A binder to this site on superoxide dismutase faces a chemically mixed surface. Helices and strands present leucines and aromatic rings, while charged and polar groups lie among them and along the adjoining loops. An antibody has to fit the nonpolar parts while compensating any polar group that it strips of water.

The target sequence is: MKILCLDRPLPGATLEKYQPHLLDEVRHTWQAYKNGVVRDIYFRQDRPGVAIFLECASTDEALKALADLPLVKAGLLEFEAIPLGPFVNWELLFAPTNR

The starting antibody Fv has these heavy and light variable domains: VH: QVQLVQSGAEVKKPGASVKVSCKGSGYIFLGYSIHWVRQAPGQRLEWIGEIRNASGETKYNQKFKGRVTLTVDISASTAYMELSSLRSEDTAVYYCARMLSFYIRVLDIWGQGTLVTVSS VL: DVVMTQSPLSLPVTPGEPASISCRSSQSLLYSYGQNGLNWYLQKPGQSPQLLIYGASTRYSGVPDRFSGSGSGTDFTLKISRVEAEDVGVYYCMQTYQLPYTFGQGTKVEIK

The predicted pose of the binder on its target:
């Protein structure tokens, strides 16, 4: 199942608090990418933050996988997990009445 | 010590180009973007554009689109701004500044500035 | 573009007195998670800008506690509780909410 995870800074998060964790954050993300849990990660352009696409069985599994991230462990970030499925309306292109 | 050191002052004629360098030291260069900001005499600060140090991806202020090119040399931890088709109104101090790419949008460290004078 | 408007543009002060600078944006700078894309800089004479406040109210490391920022959305204030001689220069607000990033006109603070 594809799951979109969006970050949210927690109260008390500051530039100074993020900086010591950034390299380890990237290393953990890279390991999750190599093992197939993280499929894509993007820097958001509408606000500071990331959008992470995970391949997991559930939103609970996605949040557990992200709980190991240094910024989550440090209490600086949390994630919202949004389960995604295929865009089923593509099927309308192949419906007998729409040929 | 975290710092950005820029190349020296330049004097150019109208129609020429200028290339300003910005060398970062004392931090992990790839974790940031470099932004360019100018200040004409007596004017407010004006954002020119940004480059992401790891990918080379750029964003430009539309005012400068087609005249400005931002690049990085990762091995030298150095960013460059090239401004072409110079006009007298391009006379300004040009600054580079770093921005943390992921979580906070703020220019926390600035270069010393590079005066570019365009005169005939 | 987001227009940033500062007032006053010139602020003569007596040392030891408070100072207050206003910054207004043409649109809200408030992110959905409650922070603002608004920063404050001081440019001392002959120097590059230096960061004072980010996220509207967070002091940058090493900035004296006489500097404080407040406000949200479209209206922001920088306060200096007791102006010192080293505080002279031009103060700028900057929005990093959306591209292109834009600055206020600057407020020149000087000793009278």
């Amino acid at each position: 199942m594809k799951i979109l995870c969006l970050d949210r800074p927690l109260p008390g998060a500051t530039l100074e608090k993020y900086q010591p964790h950034l390299l380890d954050e990237v290393r953990h993300t890279w390991q999750a990418y190599k093992n197939g849990v993280v499929r894509d990660i993007y820097f958001r352009q509408d606000r500071p933050g990331v959008a992470i696409f995970l391949e997991c069985a559930s939103t609970d599994e996605a949040l557990k996988a992200l709980a190991d991230l240094p910024l989550v462990k440090a209490g600086l970030l949390e994630f919202e997990a949004i389960p995604l499925g295929p865009f089923v309306n593509w099927e309308l292109l192949f419906a007998p009445t729409n040929r | 010590q975290v710092q950005l050191v820029q190349s020296g002052a330049e004097v150019k004629k109208p129609g020429a180009s200028v290339k300003v360098s910005c060398k970062g030291s004392g931090y992990i260069f790839l974790g940031y973007s470099i932004h360019w900001v100018r200040q004409a005499p007596g004017q407010r600060l004006e954002w020119i554009g940004e480059i992401r140090n790891a990918s080379g991806e750029t964003k430009y202020n539309q005012k400068f689109k087609g005249r400005v090119t931002l690049t990085v040399d990762i091995s030298a931890s150095t960013a460059y701004m090239e401004l072409s088709s110079l006009r007298s109104e391009d006379t300004a101090v040009y600054y580079c500044a770093r921005m943390l790419s992921f979580y906070i949008r703020v220019l926390d460290i600035w270069g010393q500035g590079t005066l570019v004078t365009v005169s005939s | 573009d987001v227009v940033m408007t500062q007032s006053p543009l010139s602020l003569p002060v007596t040392p030891g007195e408070p100072a207050s600078i206003s910054c207004r944006s043409s649109q809200s700078l408030l992110y959905s998670y409650g922070q603002n894309g608004l920063n404050w800089y001081l440019q001392k004479p002959g120097q590059s800008p230096q960061l004072l406040i980010y996220g509207a109210s967070t002091r940058y490391s090493g900035v004296p506690d006489r500097f404080s920022g407040s406000g949200s959305g479209t209206d922001f204030t920088l306060k200096i509780s007791r102006v010192e001689a080293e505080d002279v220069g031009v103060y700028y607000c900057m929005q990093t909410y959306q591209l292109p990033y834009t600055f206020g006109q600057g407020t020149k603070v000087e000793i009278k």

Residues are numbered sequentially along each chain, with no antibody numbering scheme, and those marked heavy or light belong to the binder. All structures and binding changes here are computed by a model, and none is measured. Each mutant is made from the working design, the best so far, and compared with it.

The first mutant, heavy R52S, is predicted to bind about as tightly as the start. Heavy Arg52, in CDR-H2, only grazes target Phe43 and Gln45, and serine makes no lasting contact. The long, charged side chain apparently contributes little, and the working design stays as it is.

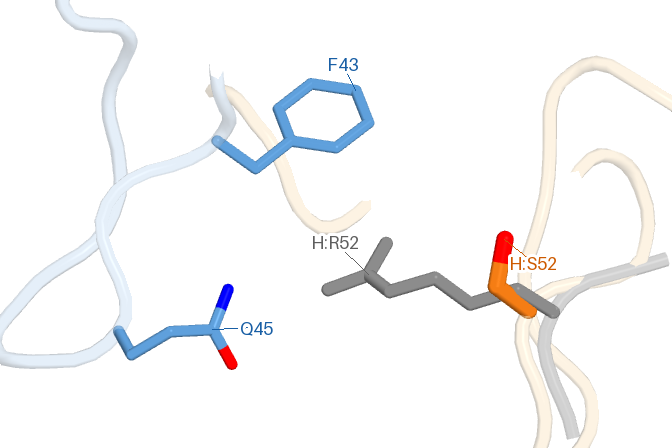
Heavy R52S is shown with the old side chain in gray, the new one in orange, and target Phe43 and Gln45 in blue. Each close-up shows one of several predicted models, with close polar atoms joined by dashes; the text follows the consensus of the predictions, so the two can differ.

Heavy F102G, in CDR-H3, is predicted to bind far more tightly. Phenylalanine rests against target Phe43, and glycine gives up that contact while keeping the backbone hydrogen bond to target Gly49. Neighboring heavy Tyr103 now reaches target Phe43 and Val50, though it loses target Leu77, and heavy Ile104 loses target Thr14. Removing the ring plausibly lets the tyrosine settle into a better position. This mutant becomes the working design.

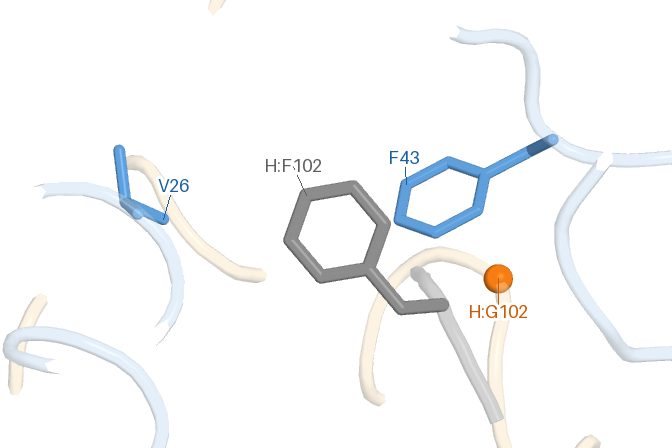
Heavy F102G is shown beside target Val26 and Phe43.

At the same position, heavy G102W makes predicted binding far weaker. Tryptophan keeps the backbone hydrogen bond and lies against target Glu25, Val26 and Phe43, but heavy Tyr103 loses target Leu22, Phe43 and Val50, regaining only Leu77. A large residue here seems to make its own contacts at its neighbor's expense. Glycine stays.

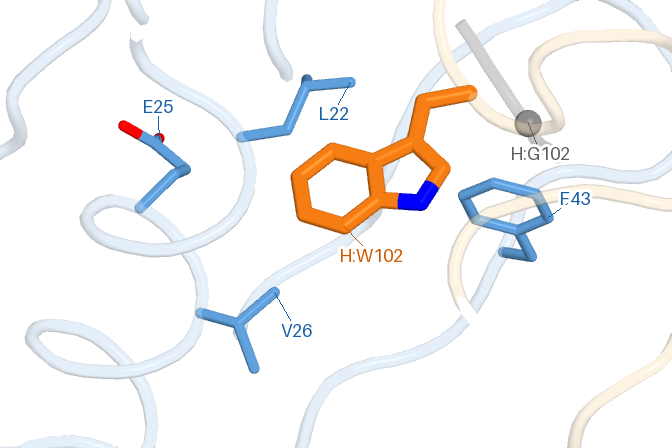
Heavy G102W is shown with target Leu22, Glu25, Val26 and Phe43.

Heavy G102D is also predicted to bind far more weakly. This mutant cannot be placed reliably on the target, so its contacts offer no explanation. One possibility is that a charged side chain is hard to accommodate where glycine brings the backbone close to target Gly49.

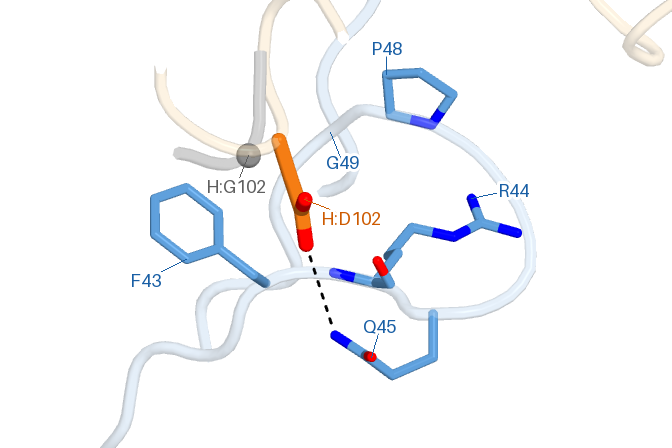
Heavy G102D is shown near target Phe43, Gln45, Pro48 and Gly49.

Further along CDR-H3, heavy V106F causes a large drop in predicted binding. Valine only brushes target Leu15, and the phenylalanine mutant yields no trustworthy model of the complex. The ring may disturb the shape of the loop, although this is conjecture. Valine is retained.

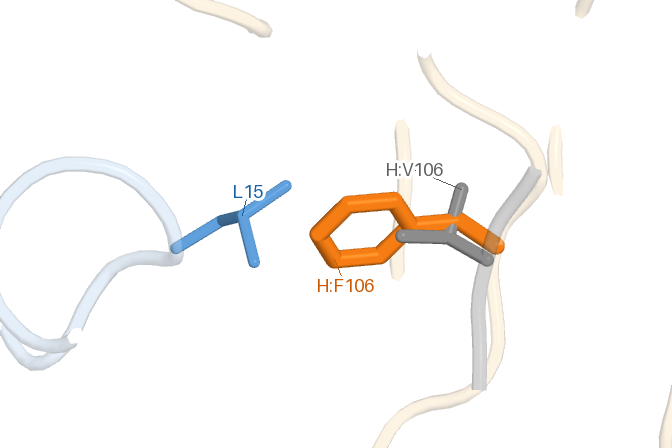
Heavy V106F is laid onto the working design's pose, beside target Leu15.

The mutant heavy I28W, in CDR-H1, is predicted to bind more weakly. Isoleucine makes a marginal contact with target Leu23 in the working design, whereas tryptophan sits against target Leu22. An aromatic ring on a leucine looks reasonable, so the contacts do not explain the loss. The edit is dropped.

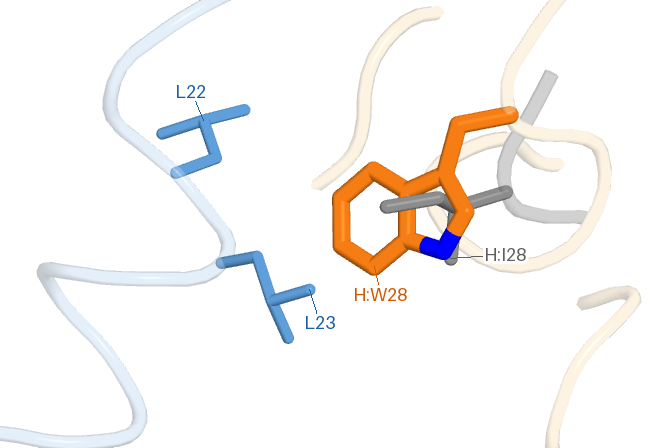
Heavy I28W is shown with target Leu22 and Leu23.

In CDR-L1, light Y31T weakens predicted binding. Tyrosine lies against target Arg47 and Pro48, while threonine scarcely reaches the arginine. A flat ring is a good partner for both proline and the extended arginine side chain, and threonine is probably too short to replace it.

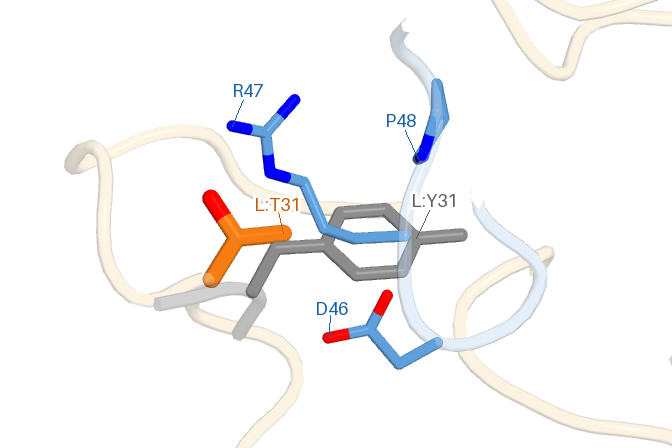
Light Y31T is shown beside target Asp46, Arg47 and Pro48.

Light Y60I, in CDR-L2, is predicted to bind far more weakly. A glancing contact between tyrosine and target Leu15 gives way to isoleucine resting against target Glu16, and elsewhere heavy Lys59 loses a hydrogen bond to target Gln45. That separate loss may reflect a shift in how the antibody sits, since the local change hardly accounts for so large an effect. Tyrosine stays.

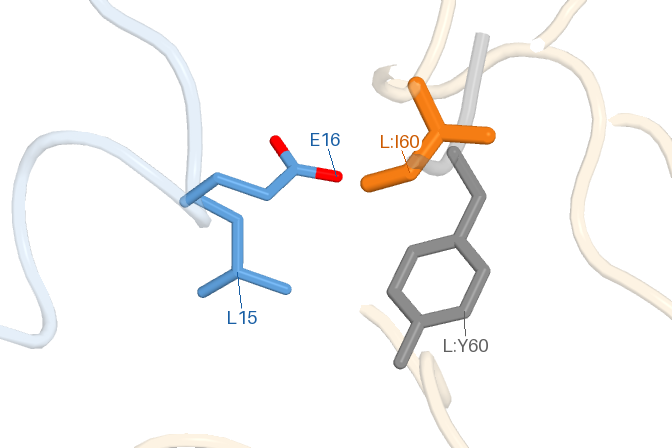
Light Y60I is shown with target Leu15 and Glu16.

With heavy Y32Q, in CDR-H1, the antibody is predicted to bind more weakly. Tyrosine forms a hydrogen bond with target Gln19, but glutamine finds no stable partner on the target. New contacts from heavy Leu100 to target Gln19 and from heavy Tyr103 to target Leu77 do not compensate. Glutamine can form hydrogen bonds too, but presumably lacks the reach and rigidity needed here.

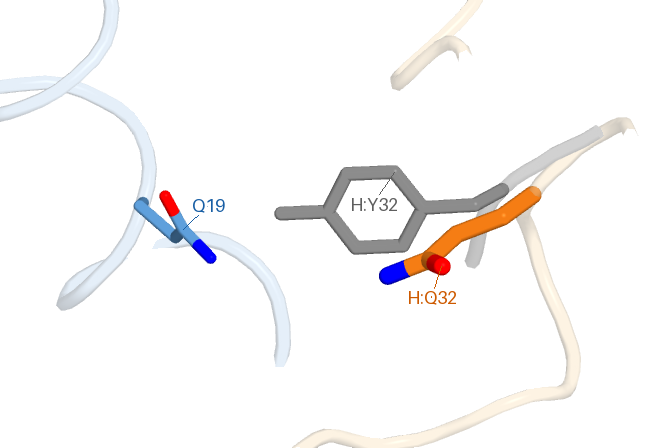
Heavy Y32Q is shown beside target Gln19.

Heavy R105W, in CDR-H3, is predicted to bind more tightly. Arginine donates a hydrogen bond to the backbone of target Gln45 and touches Pro48. Tryptophan gives up that bond but spreads along the target loop, over Gln45, Asp46, Arg47 and Pro48. Even polar residues offer carbon surface to a broad ring, and removing a positive charge near target Arg47 may also help. The edit joins heavy F102G in the working design.

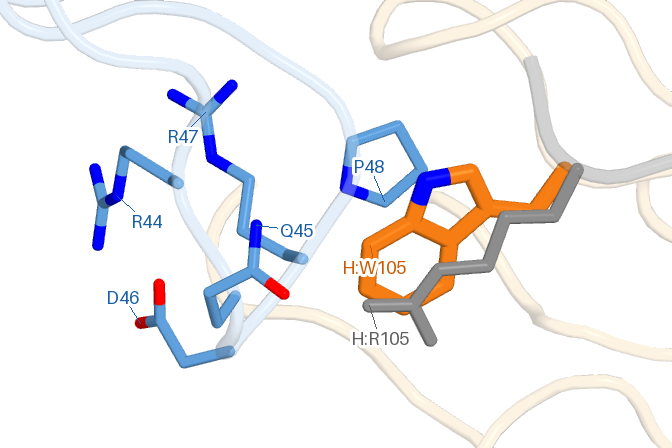
Heavy R105W is shown with the target loop from Arg44 to Pro48.

Next door, heavy I104S lowers the predicted affinity. Isoleucine nestles against target Leu15 and Tyr18, whereas serine only skims target Leu15 and Pro48. The hydrogen bond from light Ser61 to target Glu16 also disappears. A small polar side chain probably leaves this nonpolar helical surface poorly covered, and isoleucine is kept.

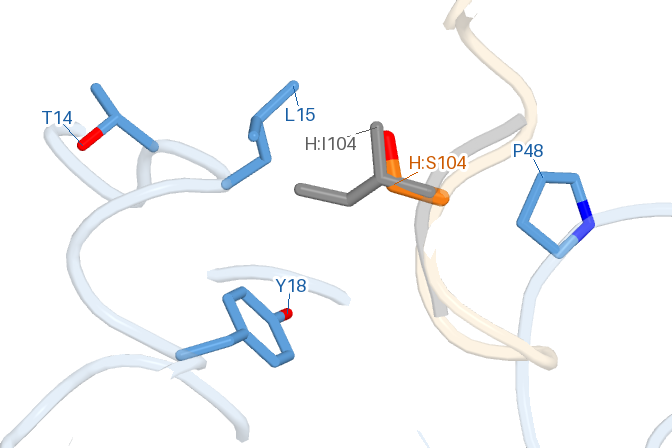
Heavy I104S is shown among target Thr14, Leu15, Tyr18 and Pro48.

Heavy L100D, also in CDR-H3, is predicted to bind more weakly. Leucine spans target Leu15 and Leu22, but aspartate keeps only a faint contact with the latter. Elsewhere, light Tyr33 gains target Pro48 and light Gln35 loses target Pro9. The likely cost is the loss of hydrophobic packing, together with a carboxylate placed beside leucines that cannot stabilize its charge.

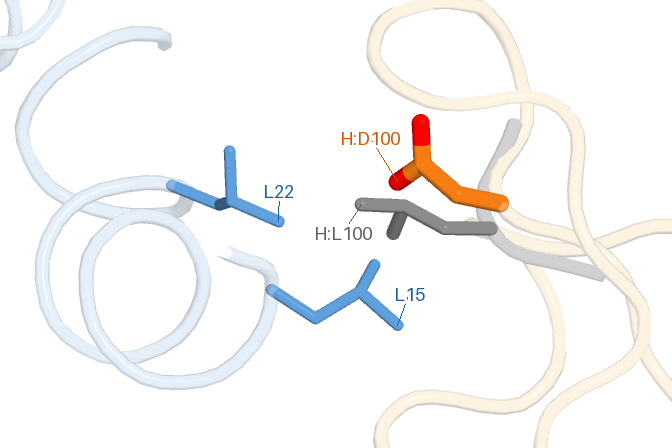
Heavy L100D is shown with target Leu15 and Leu22.

Weaker binding is likewise predicted for heavy D108N, near the end of CDR-H3. Aspartate and asparagine are similar in shape and both lie against target Leu15, so the contacts leave the result unexplained. The charge might help to organize the antibody loop itself. Aspartate remains.

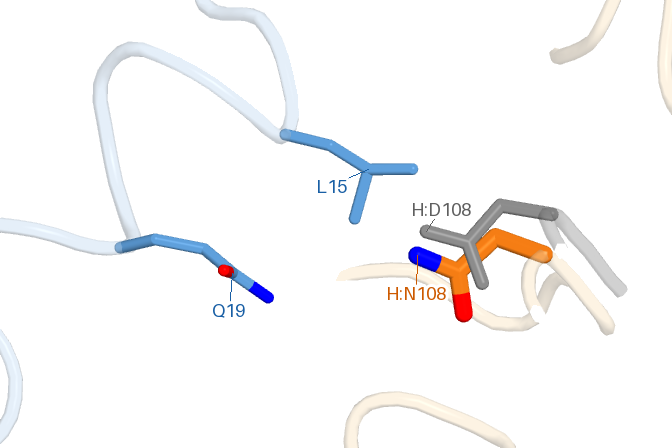
Heavy D108N is shown beside target Leu15 and Gln19.

The CDR-H3 mutant heavy S101V is predicted to bind more tightly. Serine hardly meets target Phe43, whereas valine fits against it. Light Tyr33 again gains target Pro48 and light Gln35 loses target Pro9, but these shifts also accompany heavy L100D, so the nonpolar contact with the phenylalanine is the likelier source of the gain. The edit is carried into the working design.

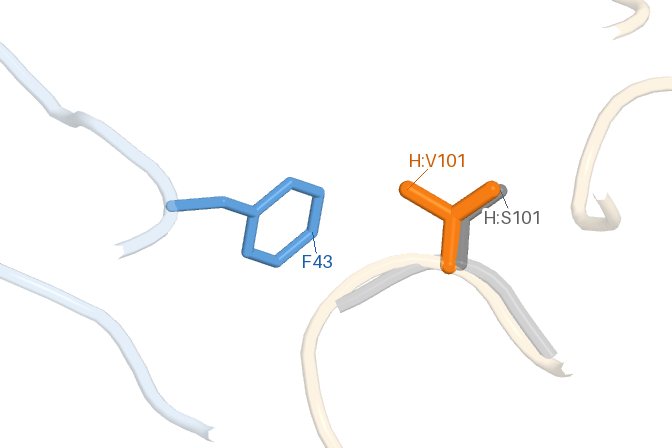
Heavy S101V is shown with target Phe43.

Light Y33D, in CDR-L1, leaves predicted binding about the same. Tyrosine covers target Pro9, Arg47 and Pro48. Aspartate retains only the arginine contact but adds a salt bridge to it, while light Gln35 regains target Pro9. Charge pairing appears to offset the lost ring contacts, and the working design keeps its tyrosine.

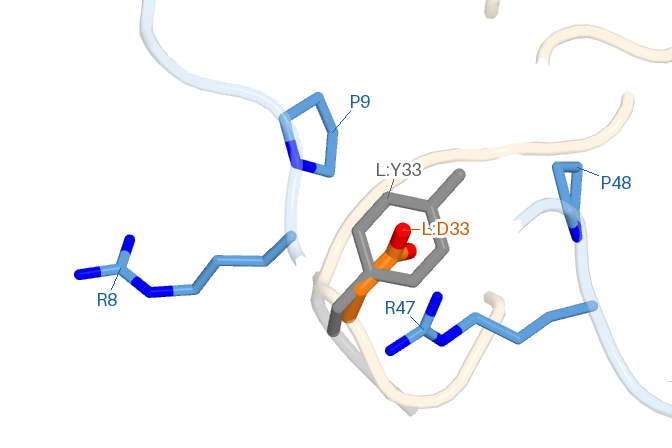
Light Y33D is shown near target Arg8, Pro9, Arg47 and Pro48.

Heavy R52Y makes little difference to predicted binding. Arginine brushes target Phe43 and Gln45, and tyrosine brushes only the glutamine. Together with the serine mutant, this suggests a peripheral position where none of these side chains engages the target firmly. Arginine stays.

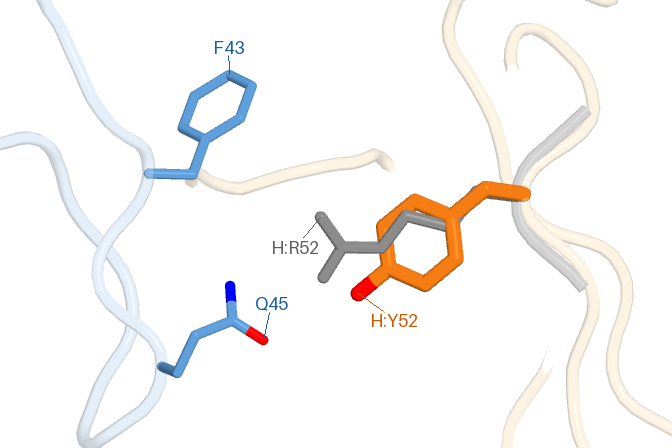
Heavy R52Y is shown beside target Phe43 and Gln45.

The best design overall carries heavy S101V, F102G and R105W. It is predicted to bind far more tightly than the start, and its interface is modelled with confidence.

Its sequence is: VH: QVQLVQSGAEVKKPGASVKVSCKGSGYIFLGYSIHWVRQAPGQRLEWIGEIRNASGETKYNQKFKGRVTLTVDISASTAYMELSSLRSEDTAVYYCARMLVGYIWVLDIWGQGTLVTVSS VL: DVVMTQSPLSLPVTPGEPASISCRSSQSLLYSYGQNGLNWYLQKPGQSPQLLIYGASTRYSGVPDRFSGSGSGTDFTLKISRVEAEDVGVYYCMQTYQLPYTFGQGTKVEIK

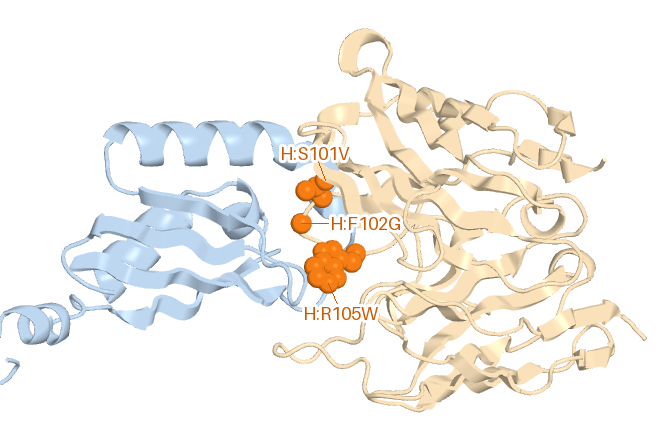
The whole final complex is shown with the target in pale blue, the binder in pale orange, and the side chains that differ from the start as orange spheres.

Against this target, the predictions favor an interface carried by a largely nonpolar CDR-H3. Heavy Leu100 and Ile104 supply aliphatic side chains for the helical surface around target Leu15, and heavy Val101 supplies a compact one for target Phe43. Glycine is preferred at heavy 102, where the backbone bonds to target Gly49 and the absence of a side chain seems to let heavy Tyr103 spread over target Tyr18, Leu22, Phe43, Val50, Leu71 and Leu77. At heavy 105, a broad aromatic ring suits the target loop from Gln45 to Pro48.

Around this core, the predictions favor keeping tyrosine at heavy 32, light 31 and light 60, and aspartate at heavy 108. Light 33 accepts either tyrosine or an aspartate paired with target Arg47, and heavy 52 tolerates quite different side chains. The changes to avoid, as modelled, are large rings at heavy 28, 102 and 106, a negative charge at heavy 100 or 102, and a small polar residue at heavy 104.